# Redesigning a nanobody against a viral HicA family toxin

The target is a viral type II toxin-antitoxin system HicA family toxin.

Target sequence: MKTDKAIEKMRRNKRNWTIPKLKVIAARCGISCVSNGSTHHVFRLEGVVEHLSIPFNGKDIHPDYITKFLRLIDKATGEK

Starting nanobody, numbered sequentially like the target: EVQLVESGGGLVQPGGSLRLSCAASGVTGDIVRTGWFRQAPGKGREFVATHISSDFVERTNYADSVKGRFTISRDNAGNSVYLQMNSLRAEDTAVYYCLFTLIDSGDDETVYDYWGQGTQVTVSS

A model of the two together, with the target as the first chain:
Amino acid sequence: MKTDKAIEKMRRNKRNWTIPKLKVIAARCGISCVSNGSTHHVFRLEGVVEHLSIPFNGKDIHPDYITKFLRLIDKATGEK
Amino acid sequence: EVQLVESGGGLVQPGGSLRLSCAASGVTGDIVRTGWFRQAPGKGREFVATHISSDFVERTNYADSVKGRFTISRDNAGNSVYLQMNSLRAEDTAVYYCLFTLIDSGDDETVYDYWGQGTQVTVSS
Repeated sequence: MKTDKAIEKMRRNKRNWTIPKLKVIAARCGISCVSNGSTHHVFRLEGVVEHLSIPFNGKDIHPDYITKFLRLIDKATGEK
Repeated sequence: EVQLVESGGGLVQPGGSLRLSCAASGVTGDIVRTGWFRQAPGKGREFVATHISSDFVERTNYADSVKGRFTISRDNAGNSVYLQMNSLRAEDTAVYYCLFTLIDSGDDETVYDYWGQGTQVTVSS
């Protein structure tokens, strides 16, 4: 029962998220993550053209990317 | 330890069928994604079919090039995944890899992808 609480927390507060935390949430929602070396992480829903590439170099992820990540989750879980 | 055993590859004429199997053992955690990827000579590994099953997602996805011809399925225990391949074409020639994605149980959750050894599928007249 770990999946709904993290997404709810993320919707309320888009700060202080890290790539490892996003990877776990993505995996539970059927979203794959491919890392392009250490600088980009591509989150993709197989069979769908849309993907999210997050440039990350050891700092907190910008909230705009968290907003986009949540939209990808909504597509993966059948929500809008 | 997680081990994946693939079978079912081979040589087949165009229009033929093959059924690939992949059995997992030693699973310790939640299997959230199973699937098949393929790699043709001189190309990168390509998505073929995935089945996602987690607490709030149940979804099956196919690459456009295989829709209507390939079917992914799982046994009732969930530790085996299959790919039924019908109406095979020369372009389907590749090494096929099964994939299991697990989230490790425990407080330090980590995503692990496990890949099979690959099984060769050759479609040639």

Every structure and outcome here reflects a model's prediction, and none was measured at the bench.

## I52L/S54Q/F56T/V57D

What does I52→L/S54→Q/F56→T/V57→D do to CDR2? The binder's I52 rests on target G30, S54 hydrogen-bonds to the R28 backbone, F56 contacts T3, D4 and R28, and V57 meets C29 and T77.

The mutant scores below the starting parent sequence, with no reliable binding pose. Losing hydrophobic packing may contribute.

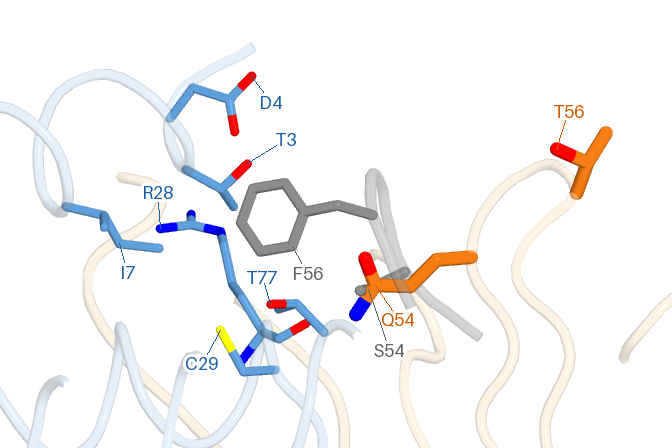
F56→T and S54→Q overlaid on the parent's pose near target D4 and R28, with old side chains gray, new ones orange and target residues blue. Throughout, dashed lines are the polar contacts of just the one model drawn; a bond that most other predictions lack is treated as absent in the text.

## V32E/I52L/R59W

How does V32→E/I52→L/R59→W fare? In CDR1, V32 touches target A27. In CDR2, I52 meets G30, while R59 contacts L45 and bonds to the A76 backbone.

Predicted affinity is far lower, and the placement is uncertain. Tryptophan may be unable to reproduce arginine's bond, though any substitution could be responsible.

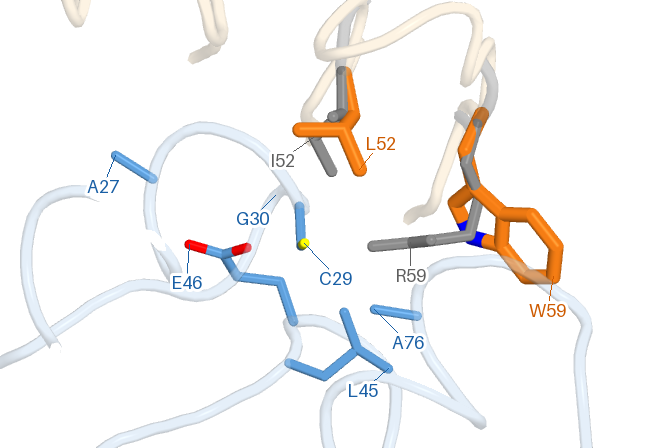
R59→W and I52→L overlaid on the parent's pose near target G30, L45 and A76.

## F56I

What about F56→I alone, replacing the ring that lies against target T3, D4 and R28?

This is predicted to be highly advantageous and becomes the parent sequence. I56 contacts T3, D4 and T77. Binder D55 gains hydrogen bonds to T3, and binder D30 a salt bridge with R28. The smaller side chain probably lets the loop settle closer.

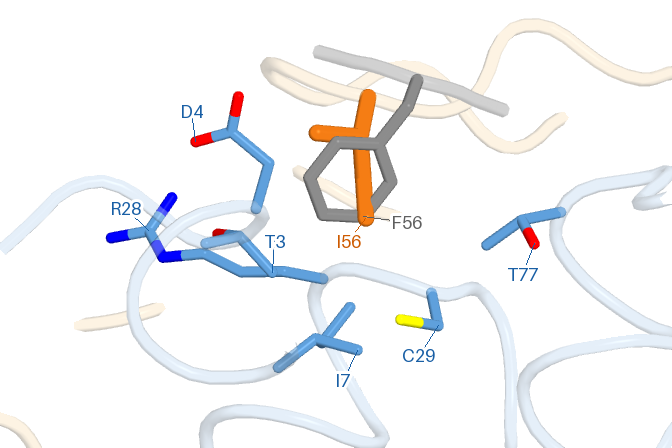
F56→I beside target T3, D4, R28 and T77.

## R33K/I52V/D55R/V57L

Does R33→K/I52→V/D55→R/V57→L help? Binder R33 pairs with target E46, I52 touches G30, D55 bonds to T3, and V57 contacts C29 and T77.

The mutant is a better predicted binder, so all four substitutions carry forward. K33 and V52 keep their partners, and L57 rests on C29. R55 forms a salt bridge with D4 and lies against R28 despite their like charges. Framework F37 reaches E46, while binder D30 loses its salt bridge. No single substitution can take the credit.

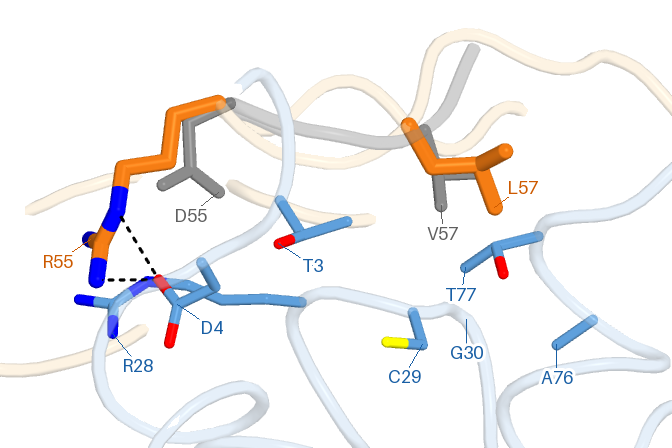
V57→L and D55→R near target D4, R28 and C29.

## L57E

What happens when L57→E puts an acid where leucine touches target C29?

The model finds binding far less likely. E57 contacts T77 instead, and new contacts from binder R59 to C29 and A76 do not compensate. The cysteine probably suits a nonpolar neighbor.

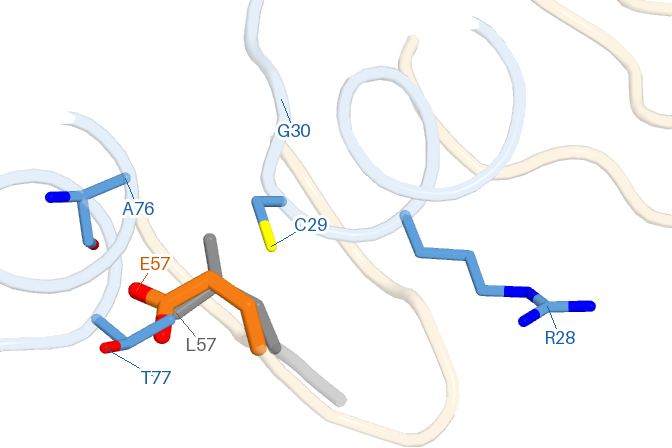
L57→E near target C29 and T77.

## K33N/V52N/R55E/R59F

And K33→N/V52→N/R55→E/R59→F? Binder K33 and R55 form salt bridges with target E46 and D4, V52 touches G30, and R59 bonds to the A76 and G78 backbone.

The set is predicted to be severely damaging, leaving no dependable pose. Removing positive charges that faced acids and backbone is a plausible cause.

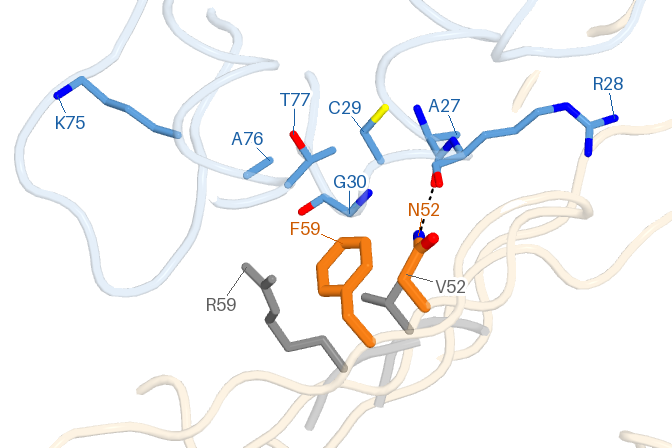
R59→F and V52→N near target G30 and A76.

## S54T/L57I/G106S/D108Y

Where does S54→T/L57→I/G106→S/D108→Y lead? S54 bonds to target R28 and L57 touches C29, while G106 and D108 in CDR3 have no stable partners.

It scores far below the parent sequence. T54 keeps the bond, I57 contacts M1, C29 and T77, and Y108 grazes V24. However, binder R55, I56 and E109 lose packing against R28, C29 and V24, respectively, suggesting a disturbed fit.

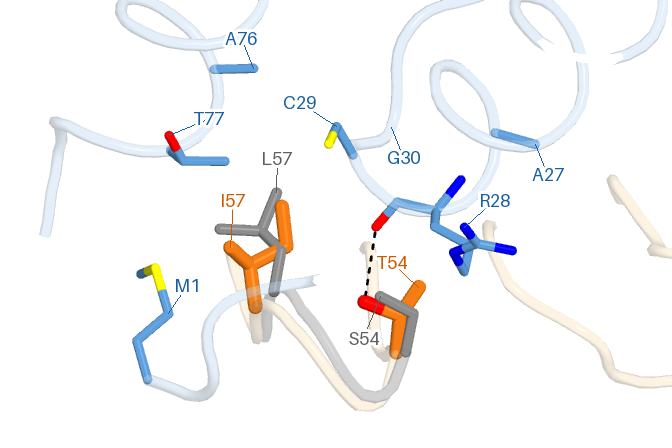
L57→I and S54→T near target M1, R28, C29 and T77.

## S54N/R55Q/L57F/I103P

What comes of S54→N/R55→Q/L57→F/I103→P? S54, R55 and CDR3's I103 all contact target R28. R55 also pairs with D4, and L57 touches C29.

This is a much poorer predicted binder, which the model cannot place reliably. Changing so much around R28 may dismantle a central contact.

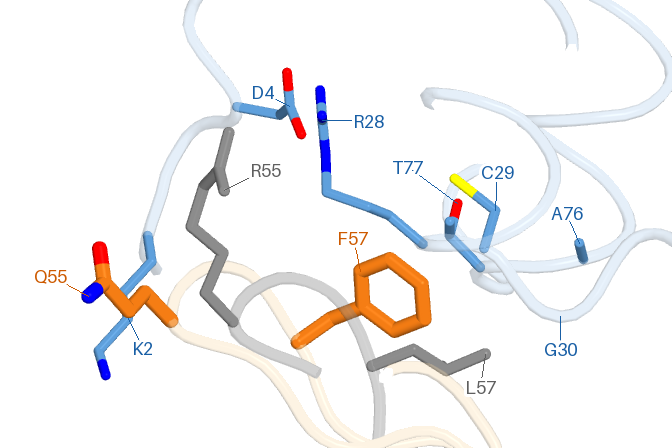
L57→F and R55→Q near target D4, R28 and C29.

## V32I

How does V32→I, adding one carbon against target A27, affect the design?

Predicted affinity is lower. I32 still touches A27 and binder I56 reaches I7, but binder K33 loses its salt bridge with E46. The extra bulk may displace CDR1.

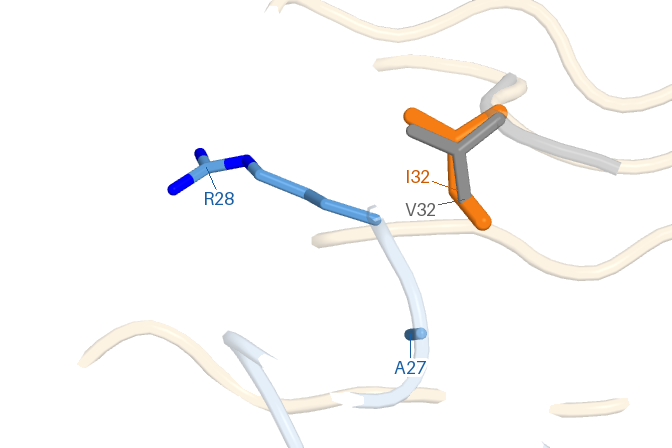
V32→I beside target A27 and R28.

## S105N/D107G/D108Y

Does S105→N/D107→G/D108→Y matter, when none of these CDR3 residues consistently touches the target?

The mutant scores above the parent sequence and replaces it. The new residues make no lasting contacts either, so contacts do not explain the gain. Reduced negative charge or altered loop shape might.

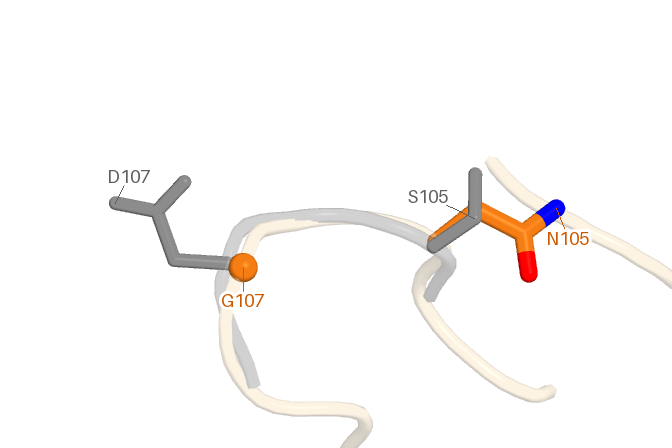
S105→N and D107→G, with no target residue close enough to draw.

## I56L

What does the isomer swap I56→L do, where isoleucine now contacts target D4, I7, R28 and C29?

By the model, the mutant is less likely to bind. L56 keeps only D4 and R28, and binder R59 loses its bond to G78. Isoleucine's branching seems to fit better.

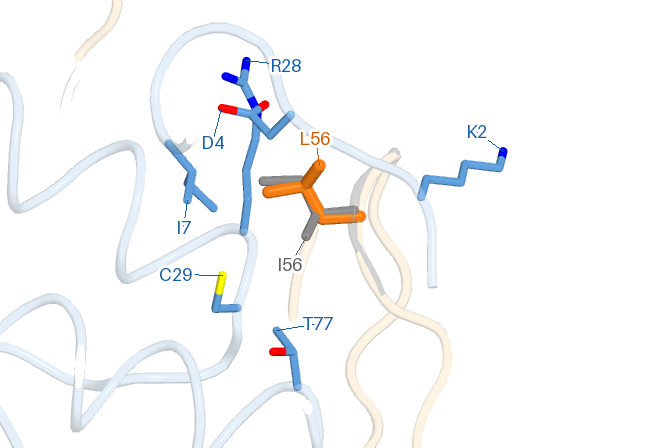
I56→L among target D4, I7, R28 and C29.

## R55P/L57I/E58R

How about R55→P/L57→I/E58→R? R55 now lies against target R28 without its D4 salt bridge, L57 touches C29, and E58 has no regular partner.

The combination is predicted to be damaging. I57 contacts C29 and T77, but neither P55 nor R58 engages the target steadily, and binder R59 loses G78. Proline may reshape CDR2.

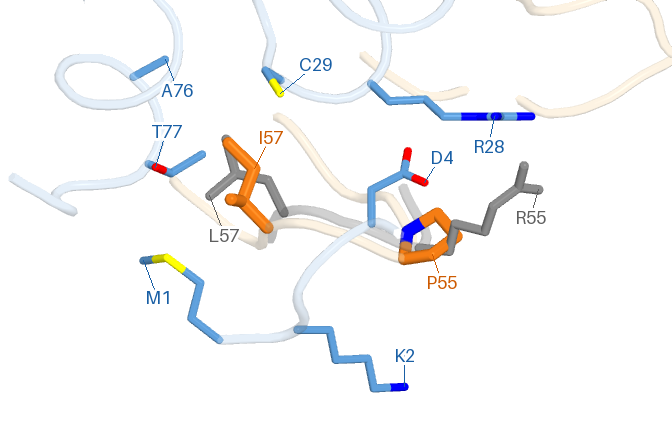
L57→I and R55→P near target R28, C29 and T77.

## G106S

What does G106→S do alone, at a CDR3 position without stable target contact?

It is predicted to be tolerated, scoring about the same, and the parent sequence stays. S106 also finds no partner. Since D108→Y appeared in an improved mutant, the earlier loss with both probably came from S54→T or L57→I.

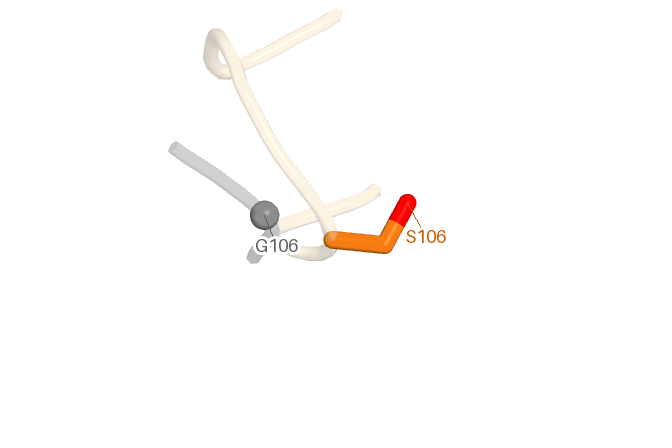
G106→S, with no target residue near enough to draw.

## L57I/I103Y/D113K

What follows from L57→I/I103→Y/D113→K? L57 touches target C29, I103 touches R28, and CDR3's D113 has no consistent partner.

Predicted affinity falls sharply. I57 contacts C29 and A76, Y103 retains R28, and binder T50 and N61 reach E46. Yet binder V32, V52 and S54 lose packing on A27, G30 and R28, suggesting the nanobody has shifted.

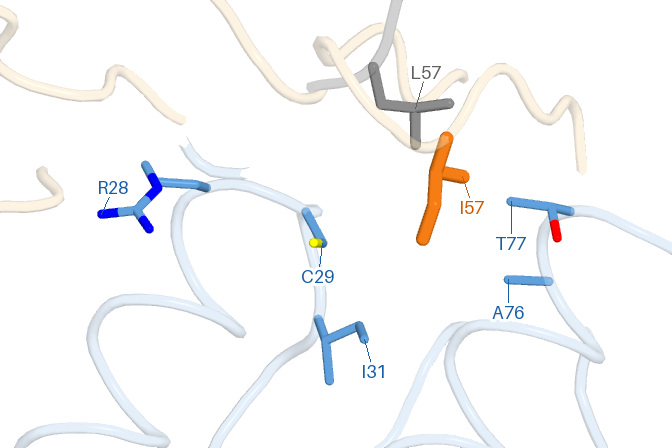
L57→I near target C29 and A76.

## V32H/S54T/R55P/V111I

How does the model rate V32→H/S54→T/R55→P/V111→I? V32 touches target A27, S54 and R55 meet R28, and CDR3's V111 rests on K23, V24 and A27.

It scores far below the parent sequence, without a trustworthy pose. Larger residues may crowd the target helix, though the CDR2 changes could also be responsible.

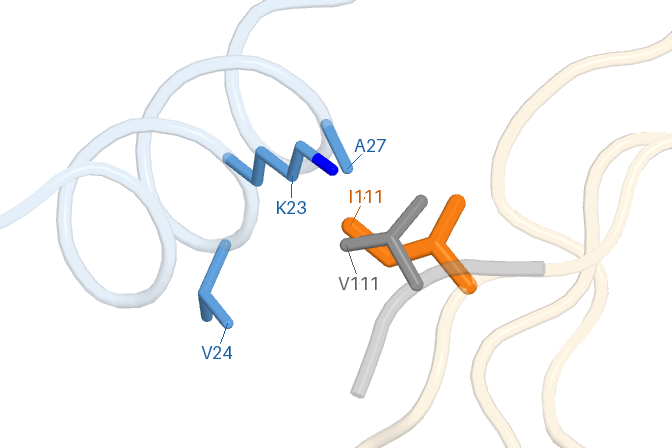
V111→I beside target K23, V24 and A27.

## V32D/K33D/L57F

What is the effect of V32→D/K33→D/L57→F? V32 and L57 touch target A27 and C29, while K33 pairs with E46 and bonds to the G30 backbone.

Binding is much less likely by the model, and no clear pose emerges. Repulsion between binder D33 and target E46 is one plausible reason.

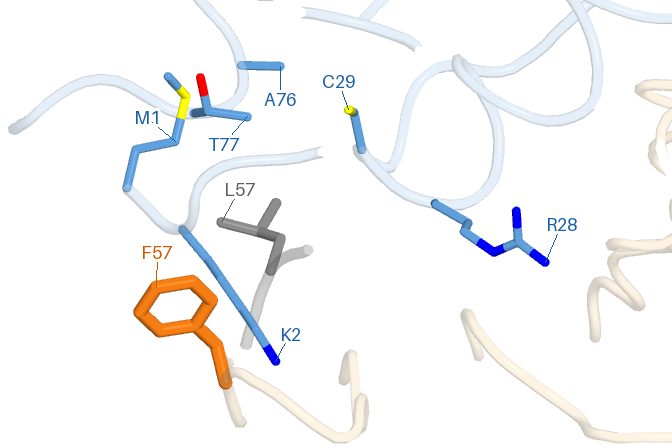
L57→F overlaid on the parent's pose near target C29 and T77.

## What this target wants

The best design carries R33→K/I52→V/D55→R/F56→I/V57→L/S105→N/D107→G/D108→Y. It is a far better predicted binder than the start, with a confidently modelled interface.

Final sequence: EVQLVESGGGLVQPGGSLRLSCAASGVTGDIVKTGWFRQAPGKGREFVATHVSSRILERTNYADSVKGRFTISRDNAGNSVYLQMNSLRAEDTAVYYCLFTLIDNGGYETVYDYWGQGTQVTVSS

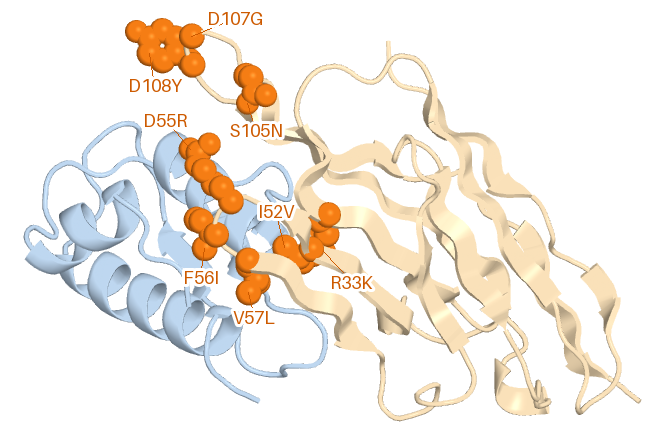
The final complex, with the target pale blue, the binder pale orange and side chains that differ from the start as orange spheres.

The predictions favor compact hydrophobic residues along the target's K23–G30 stretch. Single substitutions give the clearest evidence: on the binder, isoleucine at 56 is preferred to phenylalanine or leucine, valine at 32 to isoleucine, and leucine at 57 to glutamate. Binder V52, I103 and V111 complete this packing.

The favored design surrounds target R28 with S54's backbone bond, R55's packing and E109's salt bridge. It meets target E46 with positive K33 and aromatic framework residues F37 and F47, while binder R59 bonds to the A76 and G78 backbone.

The predictions argue against extra bulk at binder position 32 and acid at 57. More tentatively, because these changes came only in combinations, they disfavor acids at 32 and 33, proline at 55, isoleucine or phenylalanine at 57, aromatics at 59, and replacing S54 or I103. Binder positions 105–108 appear to leave the most room for variation.